Designing a minibinder against an EthD family reductase

This site, on an EthD family reductase from the Terrabacteria group, mixes water-avoiding side chains with charged ones along a largely helical surface. A binder must cover a tryptophan and several leucines and valines while accommodating nearby glutamates and an arginine, which are costly to bury without polar partners.

The target sequence: MVKSIVVLKRRDGMSHQEFIEHWRHNHAPLVLGLPGVKRYVQNCPVEIPGKEPPYDGVAEVWFDSLEALRTAVTSPQWEVVLGDEKNFMGPTTKESVAVTVEEWEVPVQAVS

The starting binder, 66 residues long: SEAERQAEAYIRLVNRHPRTAGYFDVFVDGVTKGFLRFLERLIEEGAVKNPEIKERLLADVRRRLA

Folding the sequences together gives this model.
């Protein structure tokens, strides 16, 4: 199983609340329309007094394999997803990176 | 060939949606060096319209050919 992780920054002229509303309500259904999505999680920054978060959100999307992910990013639905990103995300930059990872879970109470 | 059509489709998608370039390694997983050389030629010939994306993809292809 593989996961795509994307760090999101809101576009200029948009409040954080407007970004969250669009992301949760308008964008999320489009992502779920991608072929092969097994899980989708939207992570919102928690408020920490005196600290401004460096991003507006982090998306995680799971697929069974690299092949499944490739199918999703070459599908017609991929164009729909990326087309909508222009409505609430900032421009593509070097920091606009999706990382593809394999999870190695370390149990909290692992016994060696 | 089918591989050539897939490479051209990927490039068209990158031109419409540049963030697709961030999935290059997923797209080329398991391809032959012959495929990578074909892709390199297409990019060098100007198939990728955005100059920054062109430079990124060329660097990525050449790294895998090295």
């Amino acid at each position: 199983m593989v996961k795509s992780i994307v760090v999101l920054k809101r576009r200029d002229g948009m409040s954080h609340q407007e970004f969250i509303e669009h992301w949760r309500h308008n964008h999320a259904p489009l992502v779920l329309g991608l072929p092969g999505v097994k899980r989708y999680v939207q992570n919102c920054p928690v408020e920490i007094p005196g600290k401004e978060p460096p991003y507006d959100g982090v998306a995680e999307v799971w697929f069974d394999s690299l092949e499944a992910l490739r199918t999703a990013v070459t599908s017609p639905q991929w164009e729909v997803v990326l087309g909508d990103e222009k409505n609430f995300m900032g421009p593509t930059t070097k920091e606009s990176v999706a990382v593809t990872v394999e999870e190695w879970e370390v149990p909290v109470q692992a016994v060696s | 060939s089918e591989a050539e059509r897939q490479a051209e489709a990927y490039i068209r998608l990158v031109n419409r949606h540049p963030r697709t370039a961030g999935y290059f390694d997923v797209f080329v997983d398991g391809v032959t060096k012959g495929f990578l050389r074909f892709l390199e030629r297409l990019i060098e010939e100007g198939a990728v319209k955005n100059p920054e994306i062109k430079e990124r993809l060329l660097a990525d292809v050449r790294r895998r050919l090295a």

Every structure and outcome here reflects a computed view of the interface, with nothing measured in a lab. Each trial alters the running best, which at first is the starting binder.

Trial 1. Does the H17Q variant show enhanced affinity over the running best?

Prediction: No, comparable. Binder H17 sits in the loop after the first helix and rests against target E79 and L82. Glutamine, also polar and of similar reach, keeps the L82 contact but loses E79, which suggests that touching E79 from here adds little. The substitution is not kept.

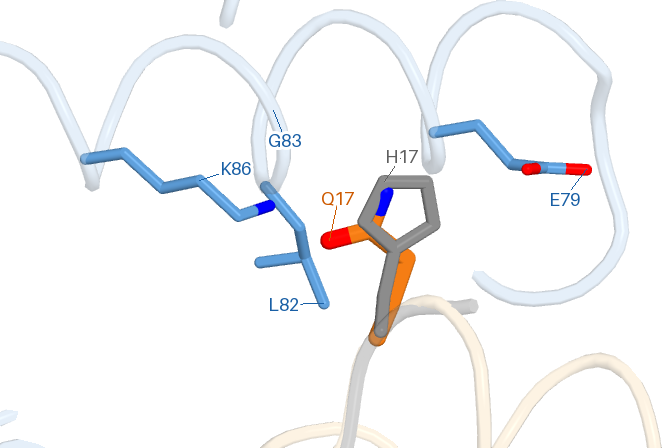
H17Q near target E79, L82 and K86, with the old side chain in gray, the new one in orange and target residues in blue. Dashes in these pictures mark polar contacts in a single prediction; a bond that most other predictions lack is treated as absent in the text.

Trial 2. Should I expect R16W to leave binding to the target intact, or change it?

Prediction: Change it, much for the worse. Binder R16, on the first helix, lies against target E79 and forms a salt bridge with it. With tryptophan, the binder cannot be placed reliably on the target. The lost charge pair, the bulky ring or both could be responsible, and this trial cannot separate them. The starting binder stays.

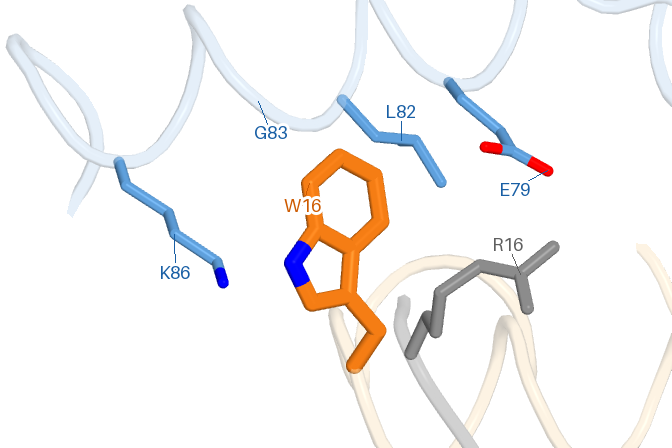
R16W beside target E79, L82 and K86.

Trial 3. Does Y23G give this binder better affinity for the target than the running best has?

Prediction: No, far poorer affinity. Binder Y23, on the second helix, fits against target V73, W78 and A98 and hydrogen bonds to S4. Tyrosine suits this nonpolar patch with a polar edge. Glycine offers neither ring nor hydroxyl and may also loosen the helix. No convincing complex emerges, so Y23 stays.

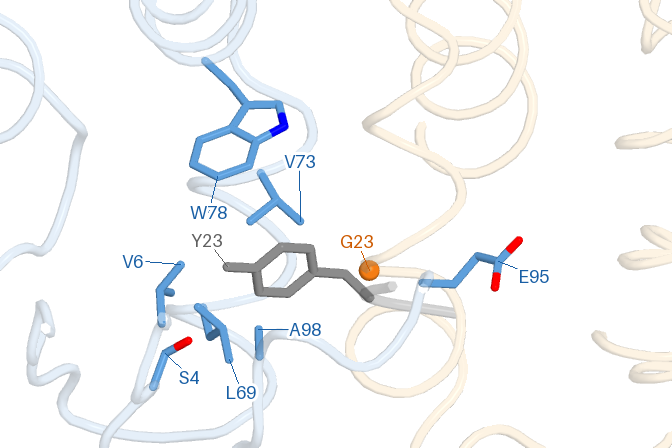
Y23G among target S4, V73, W78 and A98.

Trial 4. What is the expected affinity change for the L13Y/R16L/F27L variant?

Prediction: An increase. On the binder's first helix, L13 lies against target W78 and E79, whereas Y13 hydrogen bonds to W78. L16 gives up the E79 salt bridge and finds no lasting partner. On the second helix, F27's backbone hydrogen bond to target R70 gives way to L27 grazing R70, V73 and T74.

Elsewhere, binder P18 meets target T92, binder T20 trades its hydrogen bond to W78 for packing against W78 and L82, and binder H17 leaves E79. No single substitution can take the credit, but the salt bridge is dispensable in this combination, hinting that bulk contributes to the R16W result. All three enter the running best.

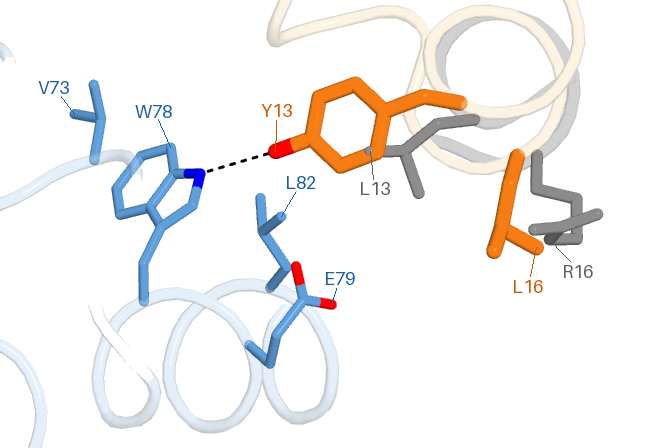
L13Y and R16L near target W78, E79 and L82, with the old binder laid onto the new pose.

Trial 5. Does the P18G variant show enhanced affinity over the running best?

Prediction: No, greatly diminished. Binder P18 begins the second helix and touches target T92. The glycine variant has no dependable placement, perhaps because proline's rigid ring holds this junction in shape while glycine lets it flex. P18 stays.

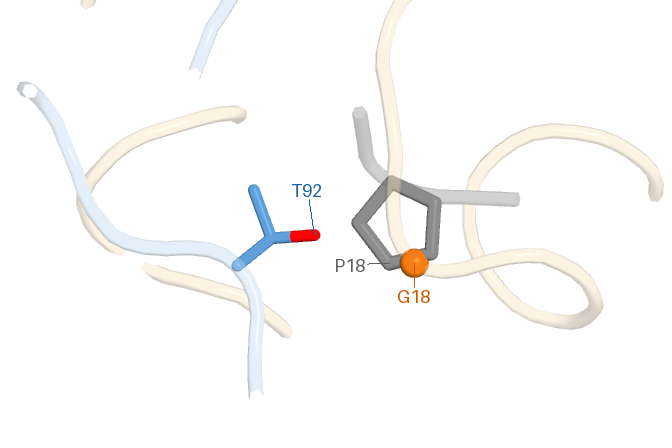
P18G near target T92, with the variant laid onto the earlier design's pose.

Trial 6. Should I expect V31R to leave binding intact, or change it?

Prediction: Change it, for the better. Neither valine nor arginine at this binder loop position makes sustained contact with the target, so the contacts do not explain the gain. V31R is carried forward.

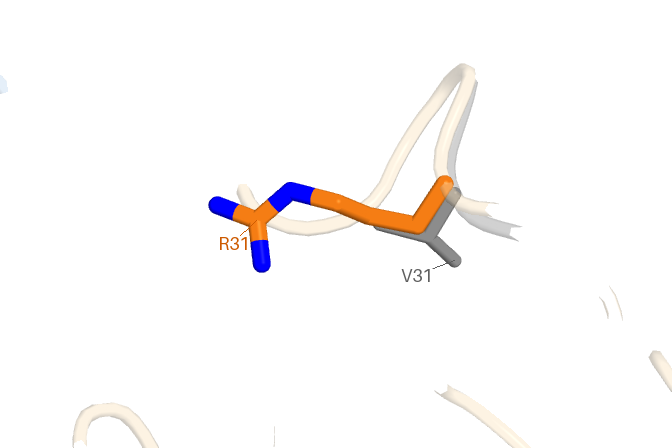
V31R, with no target residue close enough to draw.

Trial 7. Does E8R give this binder better affinity than the running best has?

Prediction: No, about equal affinity. Position 8, on the binder's first helix, has no regular target partner with either charge, which may be why the reversal is tolerated. Binder L27 loses its touch on target V73 at no apparent cost. The running best is unchanged.

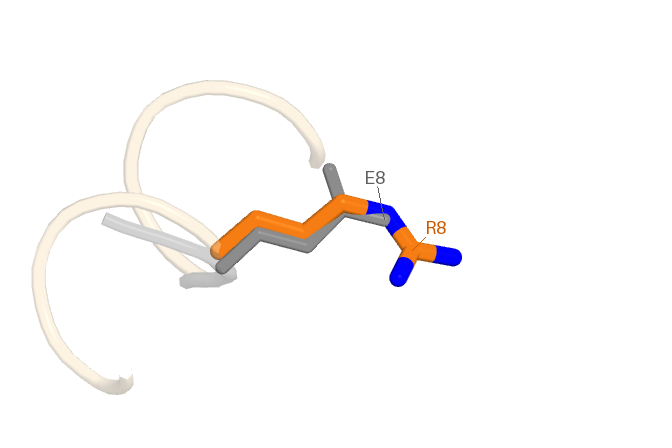
E8R, with no target residue within drawing range.

Trial 8. What is the expected affinity change for the R19E variant?

Prediction: A large decrease. Binder R19, on the second helix, forms a salt bridge with target E85, contacts V6 and S96, and makes a backbone hydrogen bond to T92. Glutamate would face E85 with a like charge and has a shorter reach, which plausibly explains why no reliable complex is found. R19 stays.

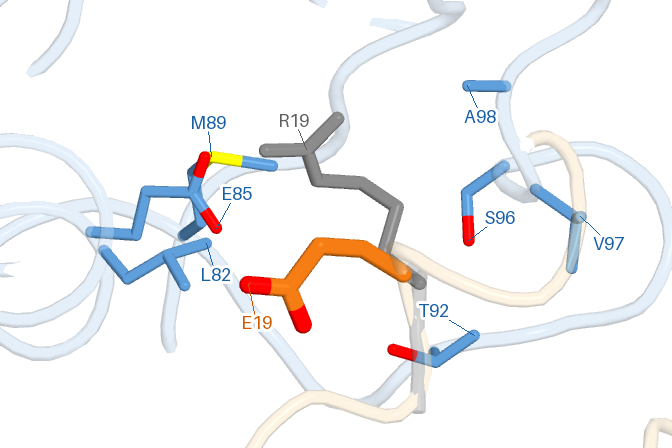
R19E near target E85, T92 and S96, with the variant laid onto the earlier design's pose.

Trial 9. Does the N50R variant show enhanced affinity over the running best?

Prediction: No, sharply diminished. Binder N50, in a loop, hydrogen bonds to the backbone of target T92. Arginine only brushes target P91, and binder E52 loses both its packing against target K94 and its hydrogen bond to that residue's backbone. The longer side chain seems to disrupt a close polar fit. N50 stays.

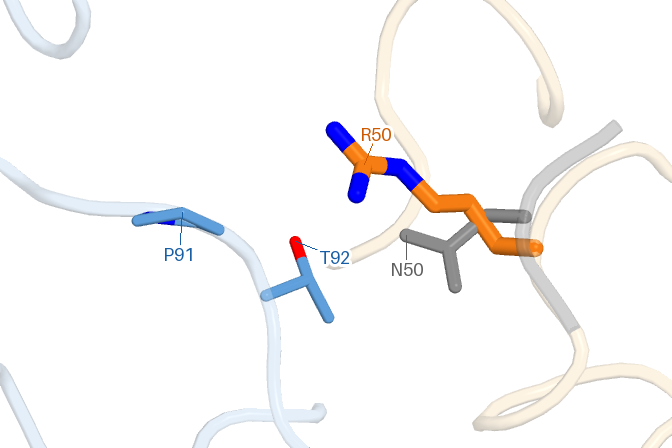
N50R beside target P91 and T92.

Trial 10. Should I expect H17N to leave binding intact, or change it?

Prediction: Change it, much for the better. Binder N17 keeps histidine's contact with target L82 and adds hydrogen bonds to E85 and T92. The binder also shifts, bringing its Q6 and A9 against target T74 while its R5 hydrogen bonds to the T74 backbone. Binder Y13 loses its hydrogen bond to W78, R19 leaves V6, and T20 leaves L82.

Glutamine carries the same amide yet brings no gain in trial 1, so asparagine's shorter reach may matter, although the surrounding binder also differs between those trials. H17N joins the running best.

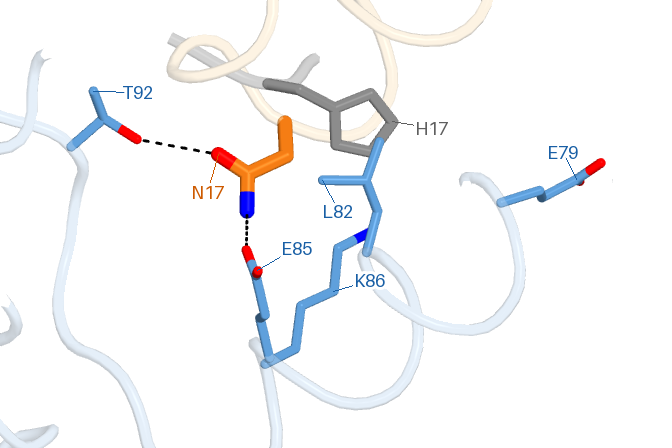
H17N among target L82, E85 and T92.

Trial 11. Does R19I/L27E/R31K give this binder better affinity than the running best has?

Prediction: No, far poorer affinity. Binder R19 now lies against target W78, E85 and T92 and retains its E85 salt bridge. Binder L27 makes a backbone hydrogen bond to target R70, and binder R31 touches R70 despite their like charges. The variant cannot be positioned with confidence. Given trial 8, losing R19 is a reasonable suspect, but its effect is not isolated. None of the substitutions is kept.

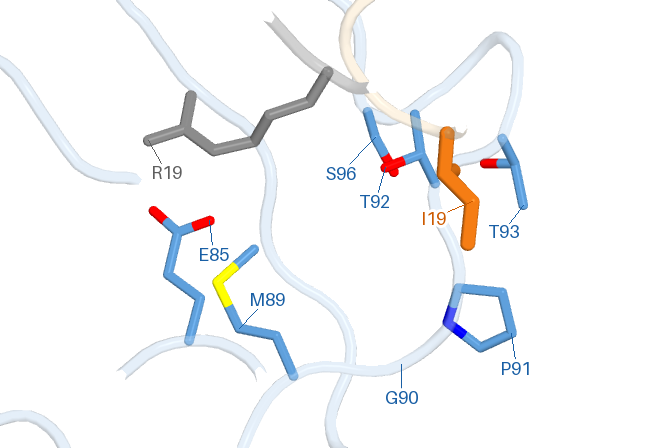
R19I near target E85 and T92, with the variant laid onto the earlier design's pose.

Trial 12. What is the expected affinity change for the F35D variant?

Prediction: None to speak of. Neither side chain at this position on the binder's third helix engages the target consistently, which may explain why so drastic a chemical change matters little. Binder Q6 gains a contact with target R70 without evident benefit. F35 stays.

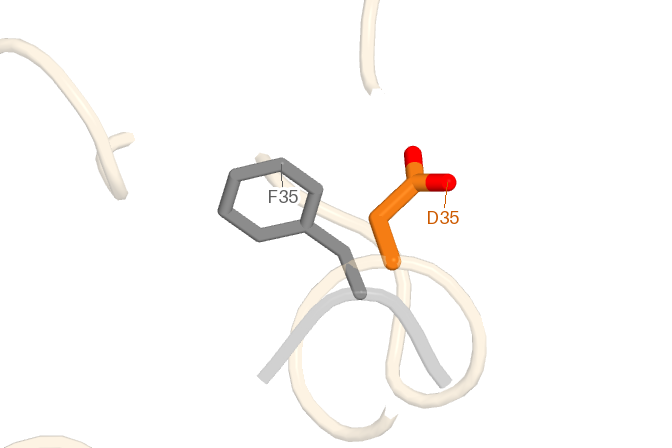
F35D, with no target residue near enough to show.

Trial 13. Does the T20M/L27I/R31M variant show enhanced affinity over the running best?

Prediction: No, diminished. Binder T20 hydrogen bonds to target W78, whereas M20 packs against V73 and W78. Binder I27 touches target R70 but lacks L27's backbone hydrogen bond, and M31 keeps the R70 contact without the like charge.

Binder Q6 gains packing and a hydrogen bond with R70, but N17 loses its hydrogen bond to target T92, Y23 loses its bond to S4, and R19 leaves W78. The new contacts apparently fail to repay the lost polar ones, though no single substitution can be blamed. The running best stands.

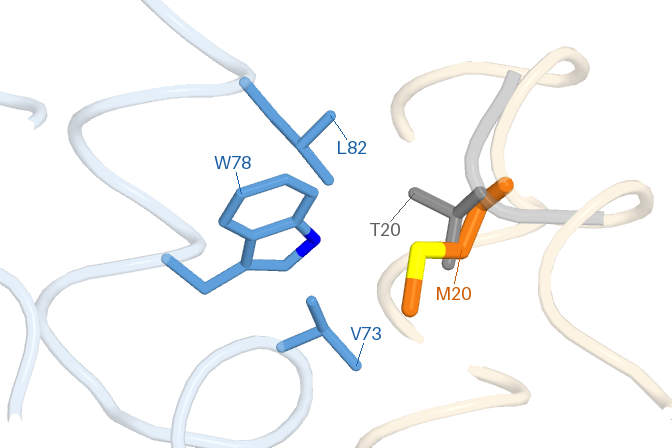
T20M beside target V73, W78 and L82.

Trial 14. Should I expect Y13M to leave binding intact, or change it?

Prediction: Change it, for the worse. Binder Y13 now spans target T74, S75, W78, E79 and L82 and hydrogen bonds to the S75 backbone. Methionine retains only W78, E79 and L82, suggesting that tyrosine's broad ring and hydroxyl supply more than a flexible nonpolar chain can. Y13 stays.

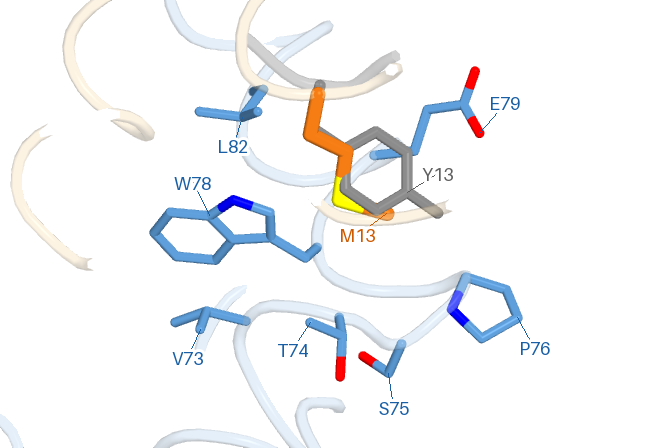
Y13M among target T74, S75, W78, E79 and L82.

Trial 15. Does R5E/P18M/L27K give this binder better affinity than the running best has?

Prediction: No, far poorer affinity. Binder R5, on the first helix, hydrogen bonds to the target's T74 backbone, P18 grazes T92, and L27 makes its backbone bond to R70. The variant yields no trustworthy arrangement. Glutamate cannot donate arginine's hydrogen bond, methionine lacks proline's rigidity, and lysine may repel R70; any of these could contribute. All are discarded.

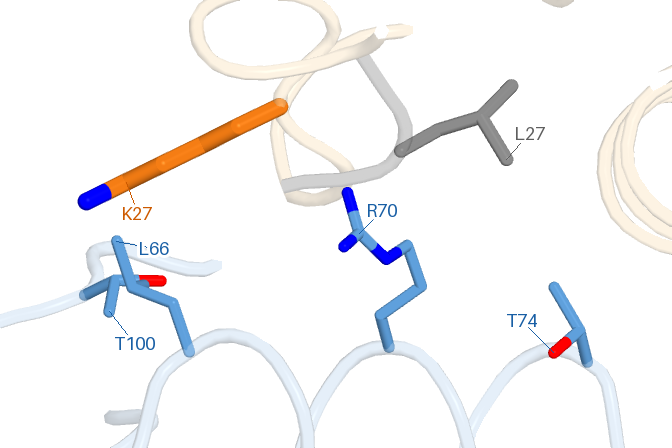
L27K near target L66, R70 and T74, with the variant laid onto the earlier design's pose.

Trial 16. What is the expected affinity change for the D29E variant?

Prediction: None to speak of. Either acidic residue in this binder loop touches target L66 and makes a backbone hydrogen bond to R70, so the extra length seems unimportant. Binder Q6 gains contact with R70 while Y23 loses target L69. D29 stays.

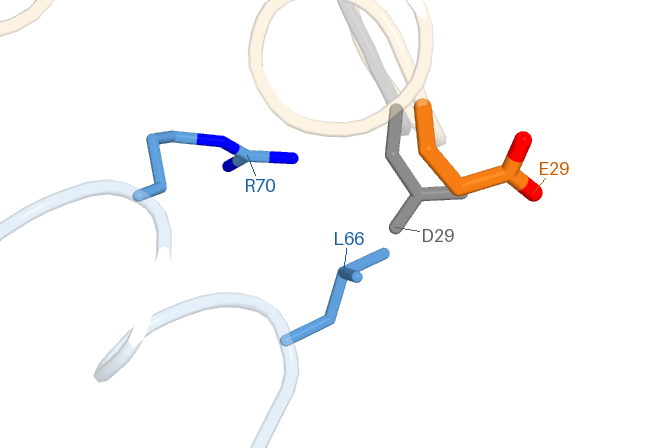
D29E beside target L66 and R70.

The overall best is the design from trial 10, carrying L13Y/R16L/H17N/F27L/V31R. It is predicted to bind far better than the starting binder, and its interface is modelled with confidence.

Its sequence: SEAERQAEAYIRYVNLNPRTAGYFDVLVDGRTKGFLRFLERLIEEGAVKNPEIKERLLADVRRRLA

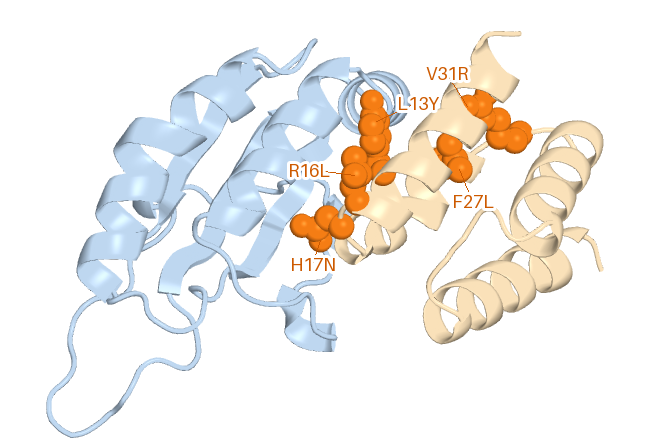
The whole final complex, with the target in pale blue, the binder in pale orange and side chains that differ from the start as orange spheres.

For this target, the predictions favor aromatic rings with polar tips at binder positions 13 and 23. Both tyrosines cover target W78 while hydrogen bonding to the S75 backbone and to S4, respectively. They also favor a short amide at 17 for target E85 and T92, arginine at 19 for E85, and proline at 18. In supporting roles, binder T20 hydrogen bonds to target W78, L16 covers E79 and L82, positions 5, 6 and 9 meet T74, and positions 26, 27 and 29 make backbone hydrogen bonds to R70. Arginine is favored over valine at 31, for reasons the contacts leave open.

The predictions argue against glycine at binder positions 18 or 23, tryptophan at 16, glutamate at 19, methionine at 13 and arginine at 50. More broadly, they favor covering the target's nonpolar surface without giving up the hydrogen bonds around it.